# Nanobody substitutions against FtcR

The target is the flagellar transcriptional regulator FtcR from Hyphomicrobiales, possibly a single domain of it.

Target sequence: REGSEPEIDGEPLPLPRRERRILEYLASNRGRRVTKTQVFNAIYGIFDEEVEENVVESHISKLRKKLREKLGHDPIDSKRFLGYRLVF

Starting nanobody, numbered sequentially along the chain: QVQLQESGGGLVQAGGSLRLSCAASGHLSSFIEVGWFRQAPGKEREFVGAITVGGGTTSYADSVKDRFTISRDNAKNTVYLEMNNLKPEDTAVYYCAALRGISLHIPRPERWDYWGQGTQVTVSS

Co-folded model of the target and the binder:
Amino acid sequence: REGSEPEIDGEPLPLPRRERRILEYLASNRGRRVTKTQVFNAIYGIFDEEVEENVVESHISKLRKKLREKLGHDPIDSKRFLGYRLVF
Amino acid sequence: QVQLQESGGGLVQAGGSLRLSCAASGHLSSFIEVGWFRQAPGKEREFVGAITVGGGTTSYADSVKDRFTISRDNAKNTVYLEMNNLKPEDTAVYYCAALRGISLHIPRPERWDYWGQGTQVTVSS
């Protein structure tokens, strides 16, 4: 059972469940870069259908678009081979 | 009504250590994140560091990285700032603050919901 809709800086931002979980994971690791594999493991369990890690990139892309629309800029910093971080 | 109260400030010589405490009147679990800010005379309030309440993940401003450590004790509704190898430029009023929701502008003080009264830290040369 989900709690209330996620809020970003006090304003609601409705997100699909997987995008919400990714944002929550990045926020829990604020100030720290997390790898694609870490994101994948946080979102998918061993019983999820044969989901490839690269689906994380698709979810992140969709999340970035929604955050950019809401905020006017992209708050997710990516570094090739190093992963993702919420930018201050 | 949630209140935050800092303690542990004081005068310390350069190279010394202090531990600040931030006590919440309600449960820490009602917040997503608790952070520390500081304001030196004549300067704007600046971010020091923060800790997520649920996961315990910490972040720090570059100026204090490797010298300051943030921890929390959810049972005591308290967050700590351990300051080591203090320098005169660390002299400031230190404030704790809390966020109820996710903020994408963590270093910006105006985005934090709750604030303590502040505690003075003075580092002498």
């Amino acid at each position: 059972r989900e709690g209330s809709e996620p809020e970003i800086d006090g304003e609601p931002l409705p997100l699909p469940r997987r995008e919400r979980r990714i944002l929550e994971y990045l926020a829990s690791n604020r100030g720290r870069r997390v790898t694609k594999t870490q994101v994948f493991n946080a979102i998918y369990g061993i019983f999820d259908e044969e989901v490839e890690e690269n689906v994380v990139e698709s979810h992140i892309s969709k999340l970035r678009k929604k955050l950019r629309e809401k905020l006017g800029h992209d708050p997710i910093d990516s570094k090739r081979f190093l992963g993702y971080r919420l930018v201050f | 009504q949630v209140q935050l109260q800092e303690s542990g400030g004081g005068l310390v010589q350069a190279g010394g250590s202090l531990r600040l405490s931030c006590a919440a009147s309600g449960h820490l679990s009602s917040f997503i994140e608790v952070g520390w800010f500081r304001q030196a005379p004549g300067k704007e309030r600046e971010f020091v560091g923060a800790i997520t309440v649920g996961g315990g993940t910490t972040s720090y401003a570059d100026s204090v990285k490797d010298r300051f450590t943030i921890s929390r004790d959810n049972a005591k509704n308290t967050v700590y700032l351990e300051m080591n190898n203090l320098k005169p430029e660390d002299t400031a009023v230190y404030y704790c603050a809390a966020l109820r929701g996710i903020s994408l502008h963590i270093p910006r003080p105006e985005r934090w919901d709750y604030w303590g009264q502040g505690t003075q830290v003075t580092v002498s040369s």

All structures and outcomes here are computed predictions, and real binding may differ.

## The CDR loops and the target's D9 and N29–R30

Q: The starting nanobody is the first parent, meaning the best design so far. What do T57E and G101R do to it?

A: They give a poorer predicted binder. In the parent, T57 in CDR2 rests against the target's N29, and G101 in CDR3 grazes its E7. The model cannot place the variant reliably, so the effects of the new charges are unknown.

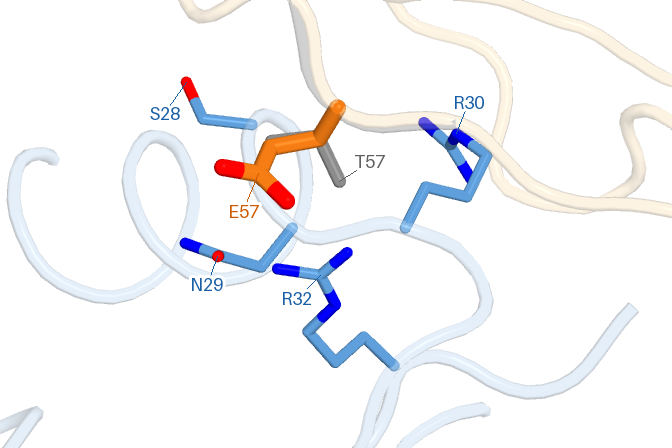
T57E overlaid on the parent's pose near target S28, N29, R30 and R32, with the old side chain gray, the new one orange and the target blue. Only one of the repeated predictions is pictured each time, with dashes for its possible hydrogen bonds; the text goes by what most predictions agree on, which may be fewer bonds.

Q: What happens with E33Q and I106R?

A: The pair is predicted to be harmful. The binder's E33, in CDR1, forms a salt bridge with target R30, while I106 lies against target R30 and F88. No dependable pose emerges, but removing an acid and adding a positive charge could both be unfavorable beside an arginine.

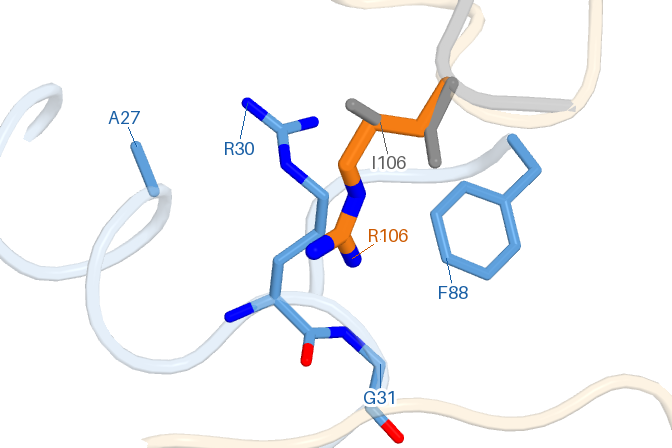
I106R overlaid on the parent's pose near target A27, R30, G31 and F88.

Q: How does a design with T58D, L104P and R111S compare?

A: It is a poorer predicted binder, with an uncertain placement. The parent's T58 has no consistent contact, and R111 only brushes target D9. Its L104, however, sits among target I8, L71, P75 and L86 and hydrogen-bonds to D9 through the backbone. Proline may disrupt both roles.

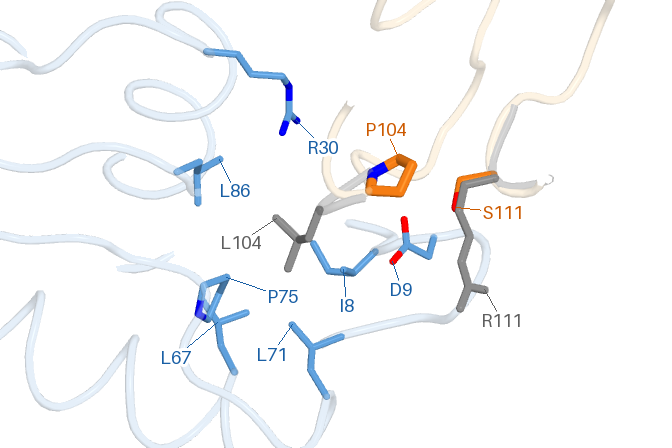
L104P and R111S overlaid on the parent's pose near target I8, D9, L71 and L86.

Q: What about I102P with S103F, in CDR3?

A: These are predicted to be harmful. The binder's I102 pairs backbone to backbone with target D9 and touches L23 and A27 on a target helix. Its S103 also hydrogen-bonds to D9. Proline lacks a backbone NH and phenylalanine a hydroxyl, which may matter, though the new pose is too doubtful to tell.

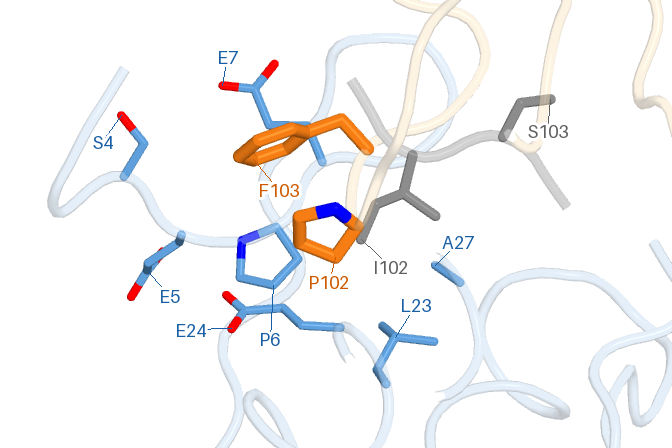
I102P and S103F near target P6, E7, L23, E24 and A27.

Q: How do T52M and H105L fare?

A: A poorer predicted binder results, without a trustworthy pose, so the starting design remains the parent. Its T52 contacts target S28, and H105 hydrogen-bonds to target D9. Leucine's side chain cannot make that bond, and methionine may be too long for its site.

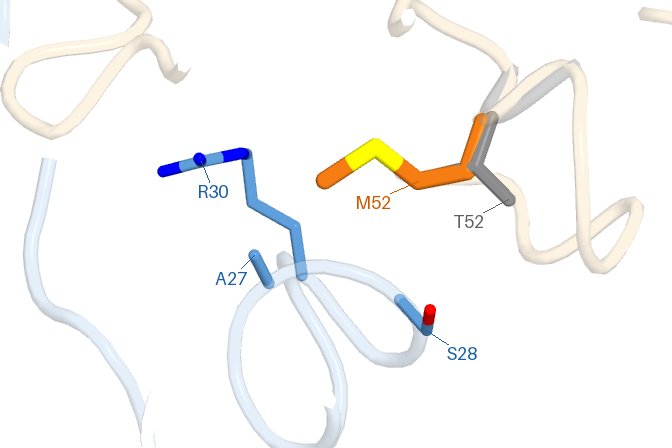
T52M overlaid on the parent's pose near target A27, S28 and R30.

## CDR2 and the target's S28–R32

Q: What follows from G55E, T57S and S59Y?

A: This design is a better predicted binder and becomes the parent. The binder's E55 reaches target S28, where glycine had no lasting contact. S57 keeps threonine's contact with target N29 and adds hydrogen bonds to R32 and the R30 backbone. Where serine only skimmed the target, Y59 lies against R30, G31 and F88 and hydrogen-bonds to R30. Broader coverage of these loops probably helps, but the credit is shared.

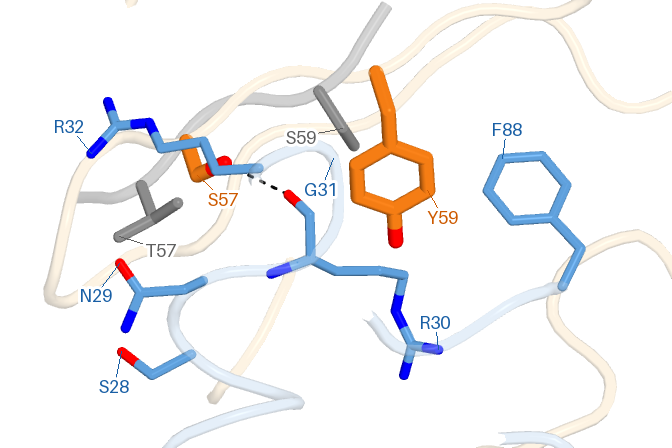
T57S and S59Y near target N29, R30, G31, R32 and F88.

## CDR3 and the target's D9

Q: What is the effect of S103D and H105N?

A: The pair is predicted to be helpful and is carried forward. The binder's N105 preserves histidine's hydrogen bond to target D9. D103 retains a backbone-mediated bond with target R30, but trades serine's bond to D9 for a nearby like charge, normally a cost.

Elsewhere, the binder's L104 reaches target L67 and R111 bonds to the D9 backbone, while S57 loses its bond to target R32 and I106 its contact with R30. The loop may settle better overall, since the substituted residues' own contacts do not explain the gain.

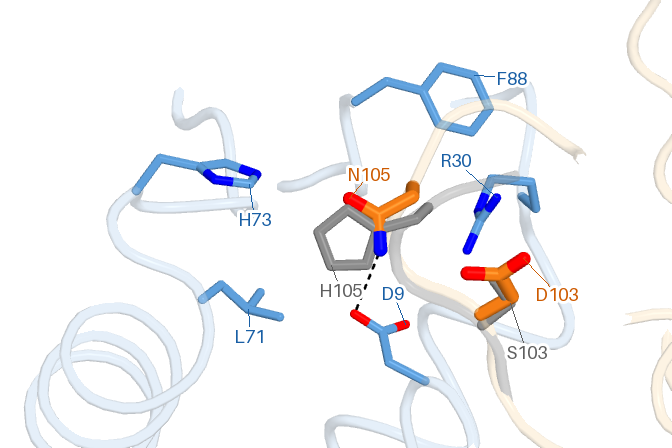
H105N and S103D near target D9, R30, L71 and F88.

## CDR1, CDR2 and the target's E24–S28

Q: What do I32F and G54K change?

A: They make a better predicted binder, which becomes the parent. In CDR1, F32 lies against target A27 and S28, whereas isoleucine hardly reached A27. The binder's K54, like glycine, only grazes S28, and L104 gains contact with target L23. The ring covering the helix is a plausible cause, though it is not tested alone.

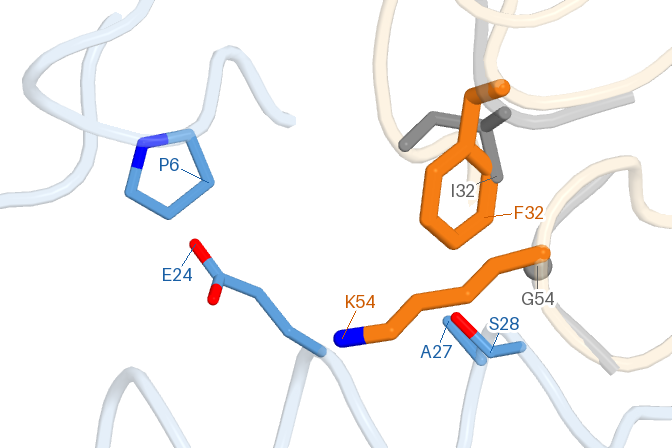
I32F and G54K near target P6, E24, A27 and S28.

Q: How does the parent respond to F32Y, S57Y and N105R?

A: It becomes a far poorer predicted binder. Y32 contacts target E24 instead of A27 and S28. Y57 touches target N29 and R32 and hydrogen-bonds to R32, but gives up serine's bonds to the N29 and R30 backbone. R105 replaces a hydrogen bond to target D9 with a salt bridge and touches L71.

The binder's E33 also gains a salt bridge to target R30 and K54 settles against S28, while E55 loses a salt bridge to target R32. The lost interactions may outweigh the new ones, but the contacts leave so large a drop unexplained.

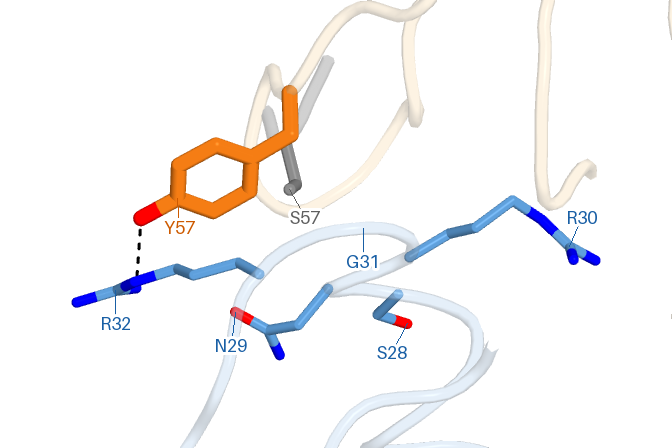
S57Y near target S28, N29, R30, G31 and R32.

## The target's hydrophobic patch and F88

Q: What comes of F32W and L104W?

A: They are predicted to be very harmful, leaving no reliable pose. The parent's F32 covers target A27 and S28, and L104 nestles among target I8, L23, L67, L71 and L86. Tryptophan is also hydrophobic but may be too bulky at either site.

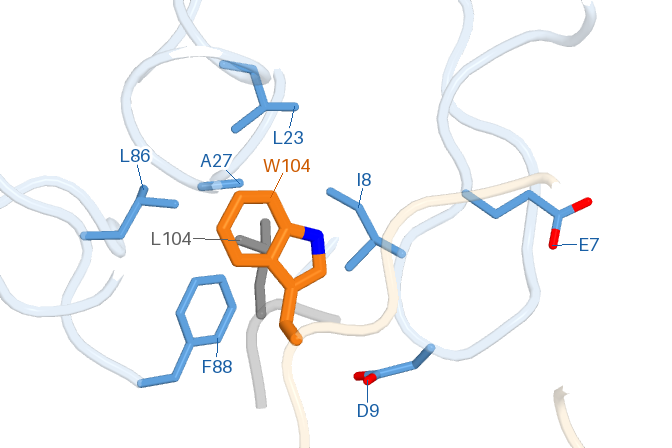
L104W near target I8, D9, L23, L86 and F88.

Q: And Y59W with I106T?

A: The result is a much poorer predicted binder whose placement is unresolved. The parent's Y59 rests on target R30 and F88, and I106 also meets F88. A larger ring and a smaller, more polar neighbor could spoil this shared packing.

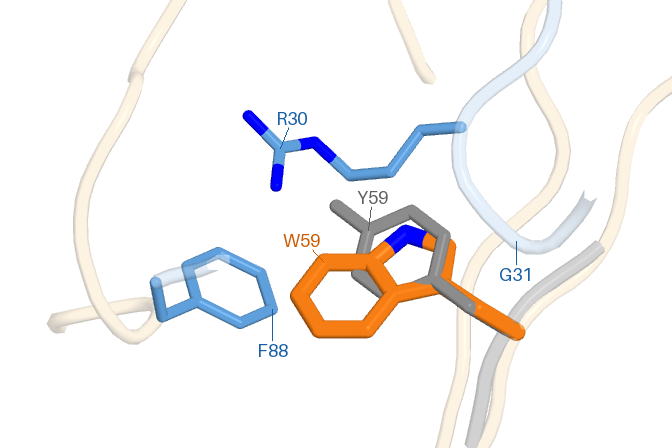
Y59W overlaid on the parent's pose near target R30, G31 and F88.

Q: What do T58P and L104P do?

A: Together they are predicted to be strongly harmful, and the model finds no convincing arrangement. The binder's T58 only skims target R30 and G31, but proline there could distort the backbone between S57 and Y59. P104 would probably fill less of the target's hydrophobic patch than leucine.

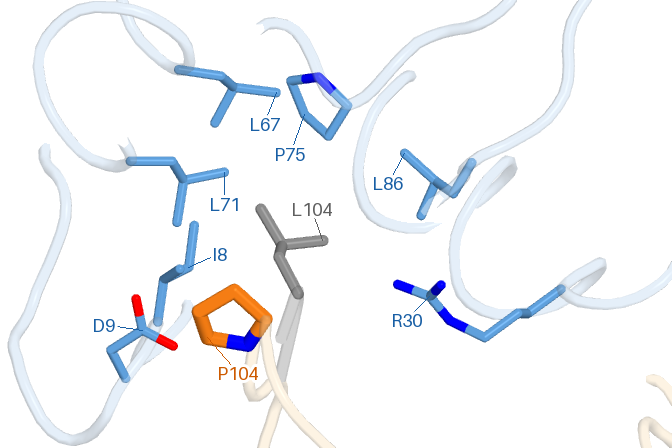
L104P overlaid on the parent's pose near target I8, L67, L71 and L86.

Q: How do I102L and L104W compare with the parent?

A: This is a far poorer predicted binder, with no secure pose. The parent's I102 now pairs with the backbone of target E7 and contacts L23, E24 and A27. Leucine's different branching might fit less well, or W104 might crowd the target patch that L104 occupies.

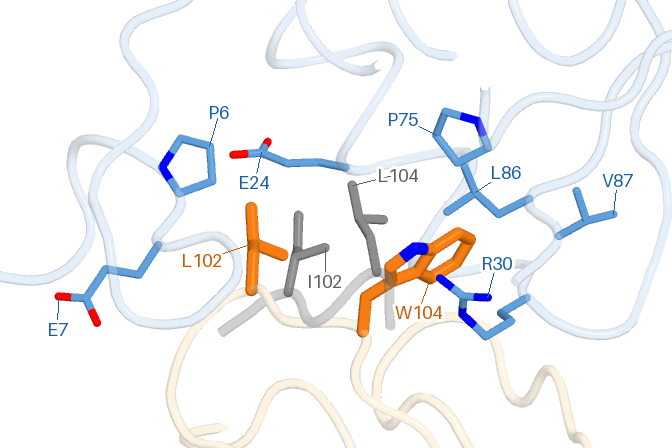
L104W and I102L overlaid on the parent's pose near target E7, E24, P75 and L86.

Q: What about S57Y with L104V?

A: The combination is predicted to be very harmful. The pose is uncertain, but valine may be too short to span the target's patch as L104 does. Tyrosine may again sacrifice the binder's S57 bonds to the target's N29 and R30 backbone.

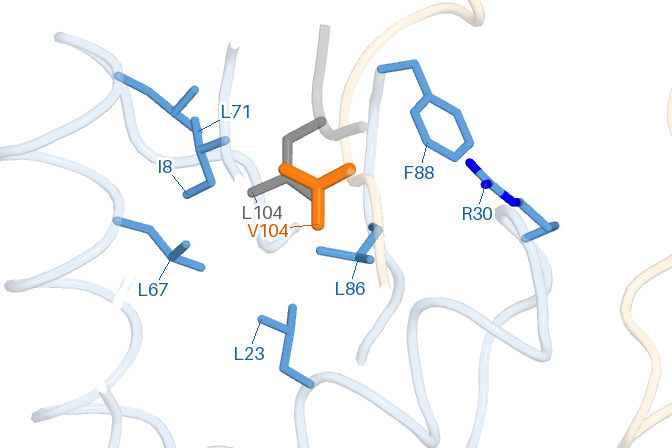
L104V near target I8, L23, L67, L71 and L86.

Q: What results from L104R, N105Q and R111I?

A: A much poorer predicted binder results, and it cannot be positioned with confidence. R104 would bring a charge into the target's hydrophobic patch. The parent's N105 and R111 both hydrogen-bond to target D9, and a longer amide and a nonpolar side chain may disturb that arrangement.

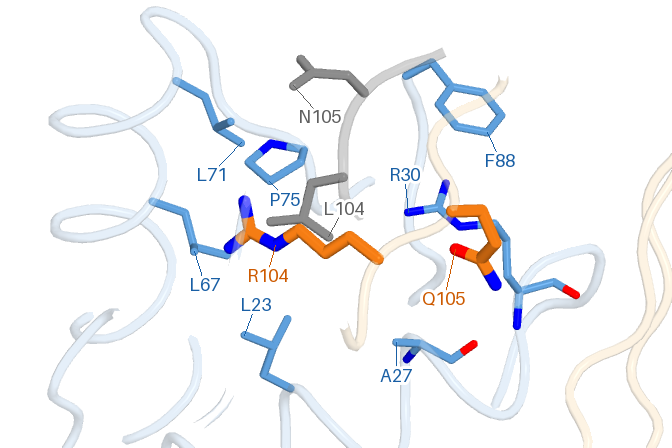
L104R and N105Q overlaid on the parent's pose near target L23, R30, L67 and L71.

Q: What happens when K54G and Y59S restore the starting residues?

A: The reversions are predicted to be strongly harmful, with no credible pose. The parent's K54 hardly meets target S28, whereas Y59 lies against target R30 and F88. Losing the ring is the likelier cause, although the substitutions are not separated.

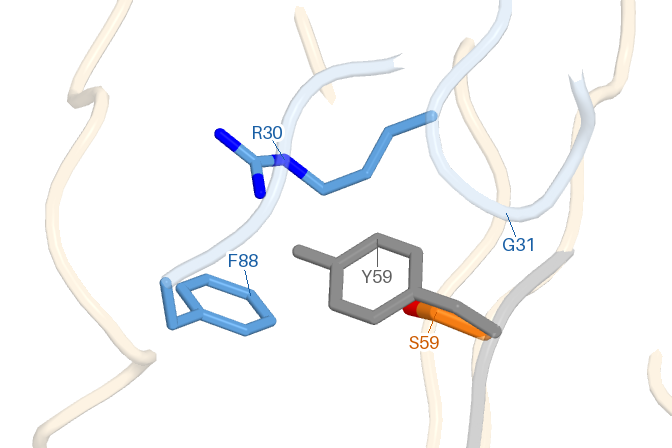
Y59S overlaid on the parent's pose near target R30, G31 and F88.

## What the predictions favor

The best design carries I32F, G54K, G55E, T57S, S59Y, S103D and H105N. It is a far better predicted binder than the start, with moderate confidence in its modelled interface.

Final sequence: QVQLQESGGGLVQAGGSLRLSCAASGHLSSFFEVGWFRQAPGKEREFVGAITVKEGSTYYADSVKDRFTISRDNAKNTVYLEMNNLKPEDTAVYYCAALRGIDLNIPRPERWDYWGQGTQVTVSS

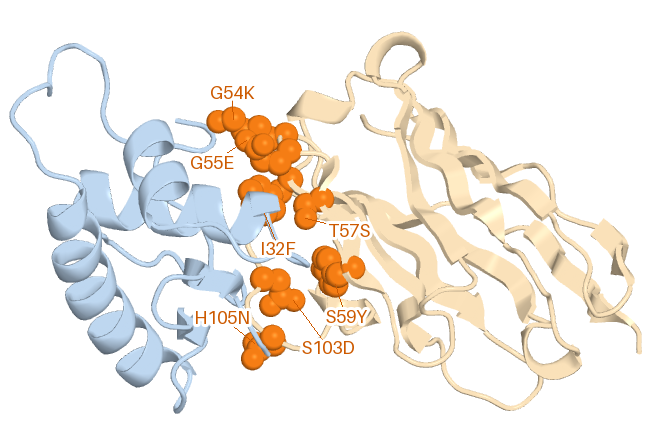
The final complex, with the target pale blue, the binder pale orange and side chains that differ from the start as orange spheres.

Because substitutions always come in groups, preferences at single positions are inferences. In CDR3, the predictions favor leucine at 104 for the target's I8, L23, L67, L71 and L86, and isoleucine at 102 against its helix. They favor hydrogen-bonding N105 and R111 beside target D9, and nonpolar I106 and P107 against target F88.

In the other loops, they favor phenylalanine at 32 over target A27 and S28, and tyrosine at 59 over target R30 and F88. Small hydroxyl-bearing T52 and S57 suit the target's S28–R30 backbone, and acidic E55 complements its R32.

The predictions argue against proline at binder positions 58, 102 and 104, tryptophan at 32, 59 and 104, and tyrosine at 57. Above all, they suggest keeping L104, since every design with a smaller, larger, more rigid or charged residue there is a poorer predicted binder.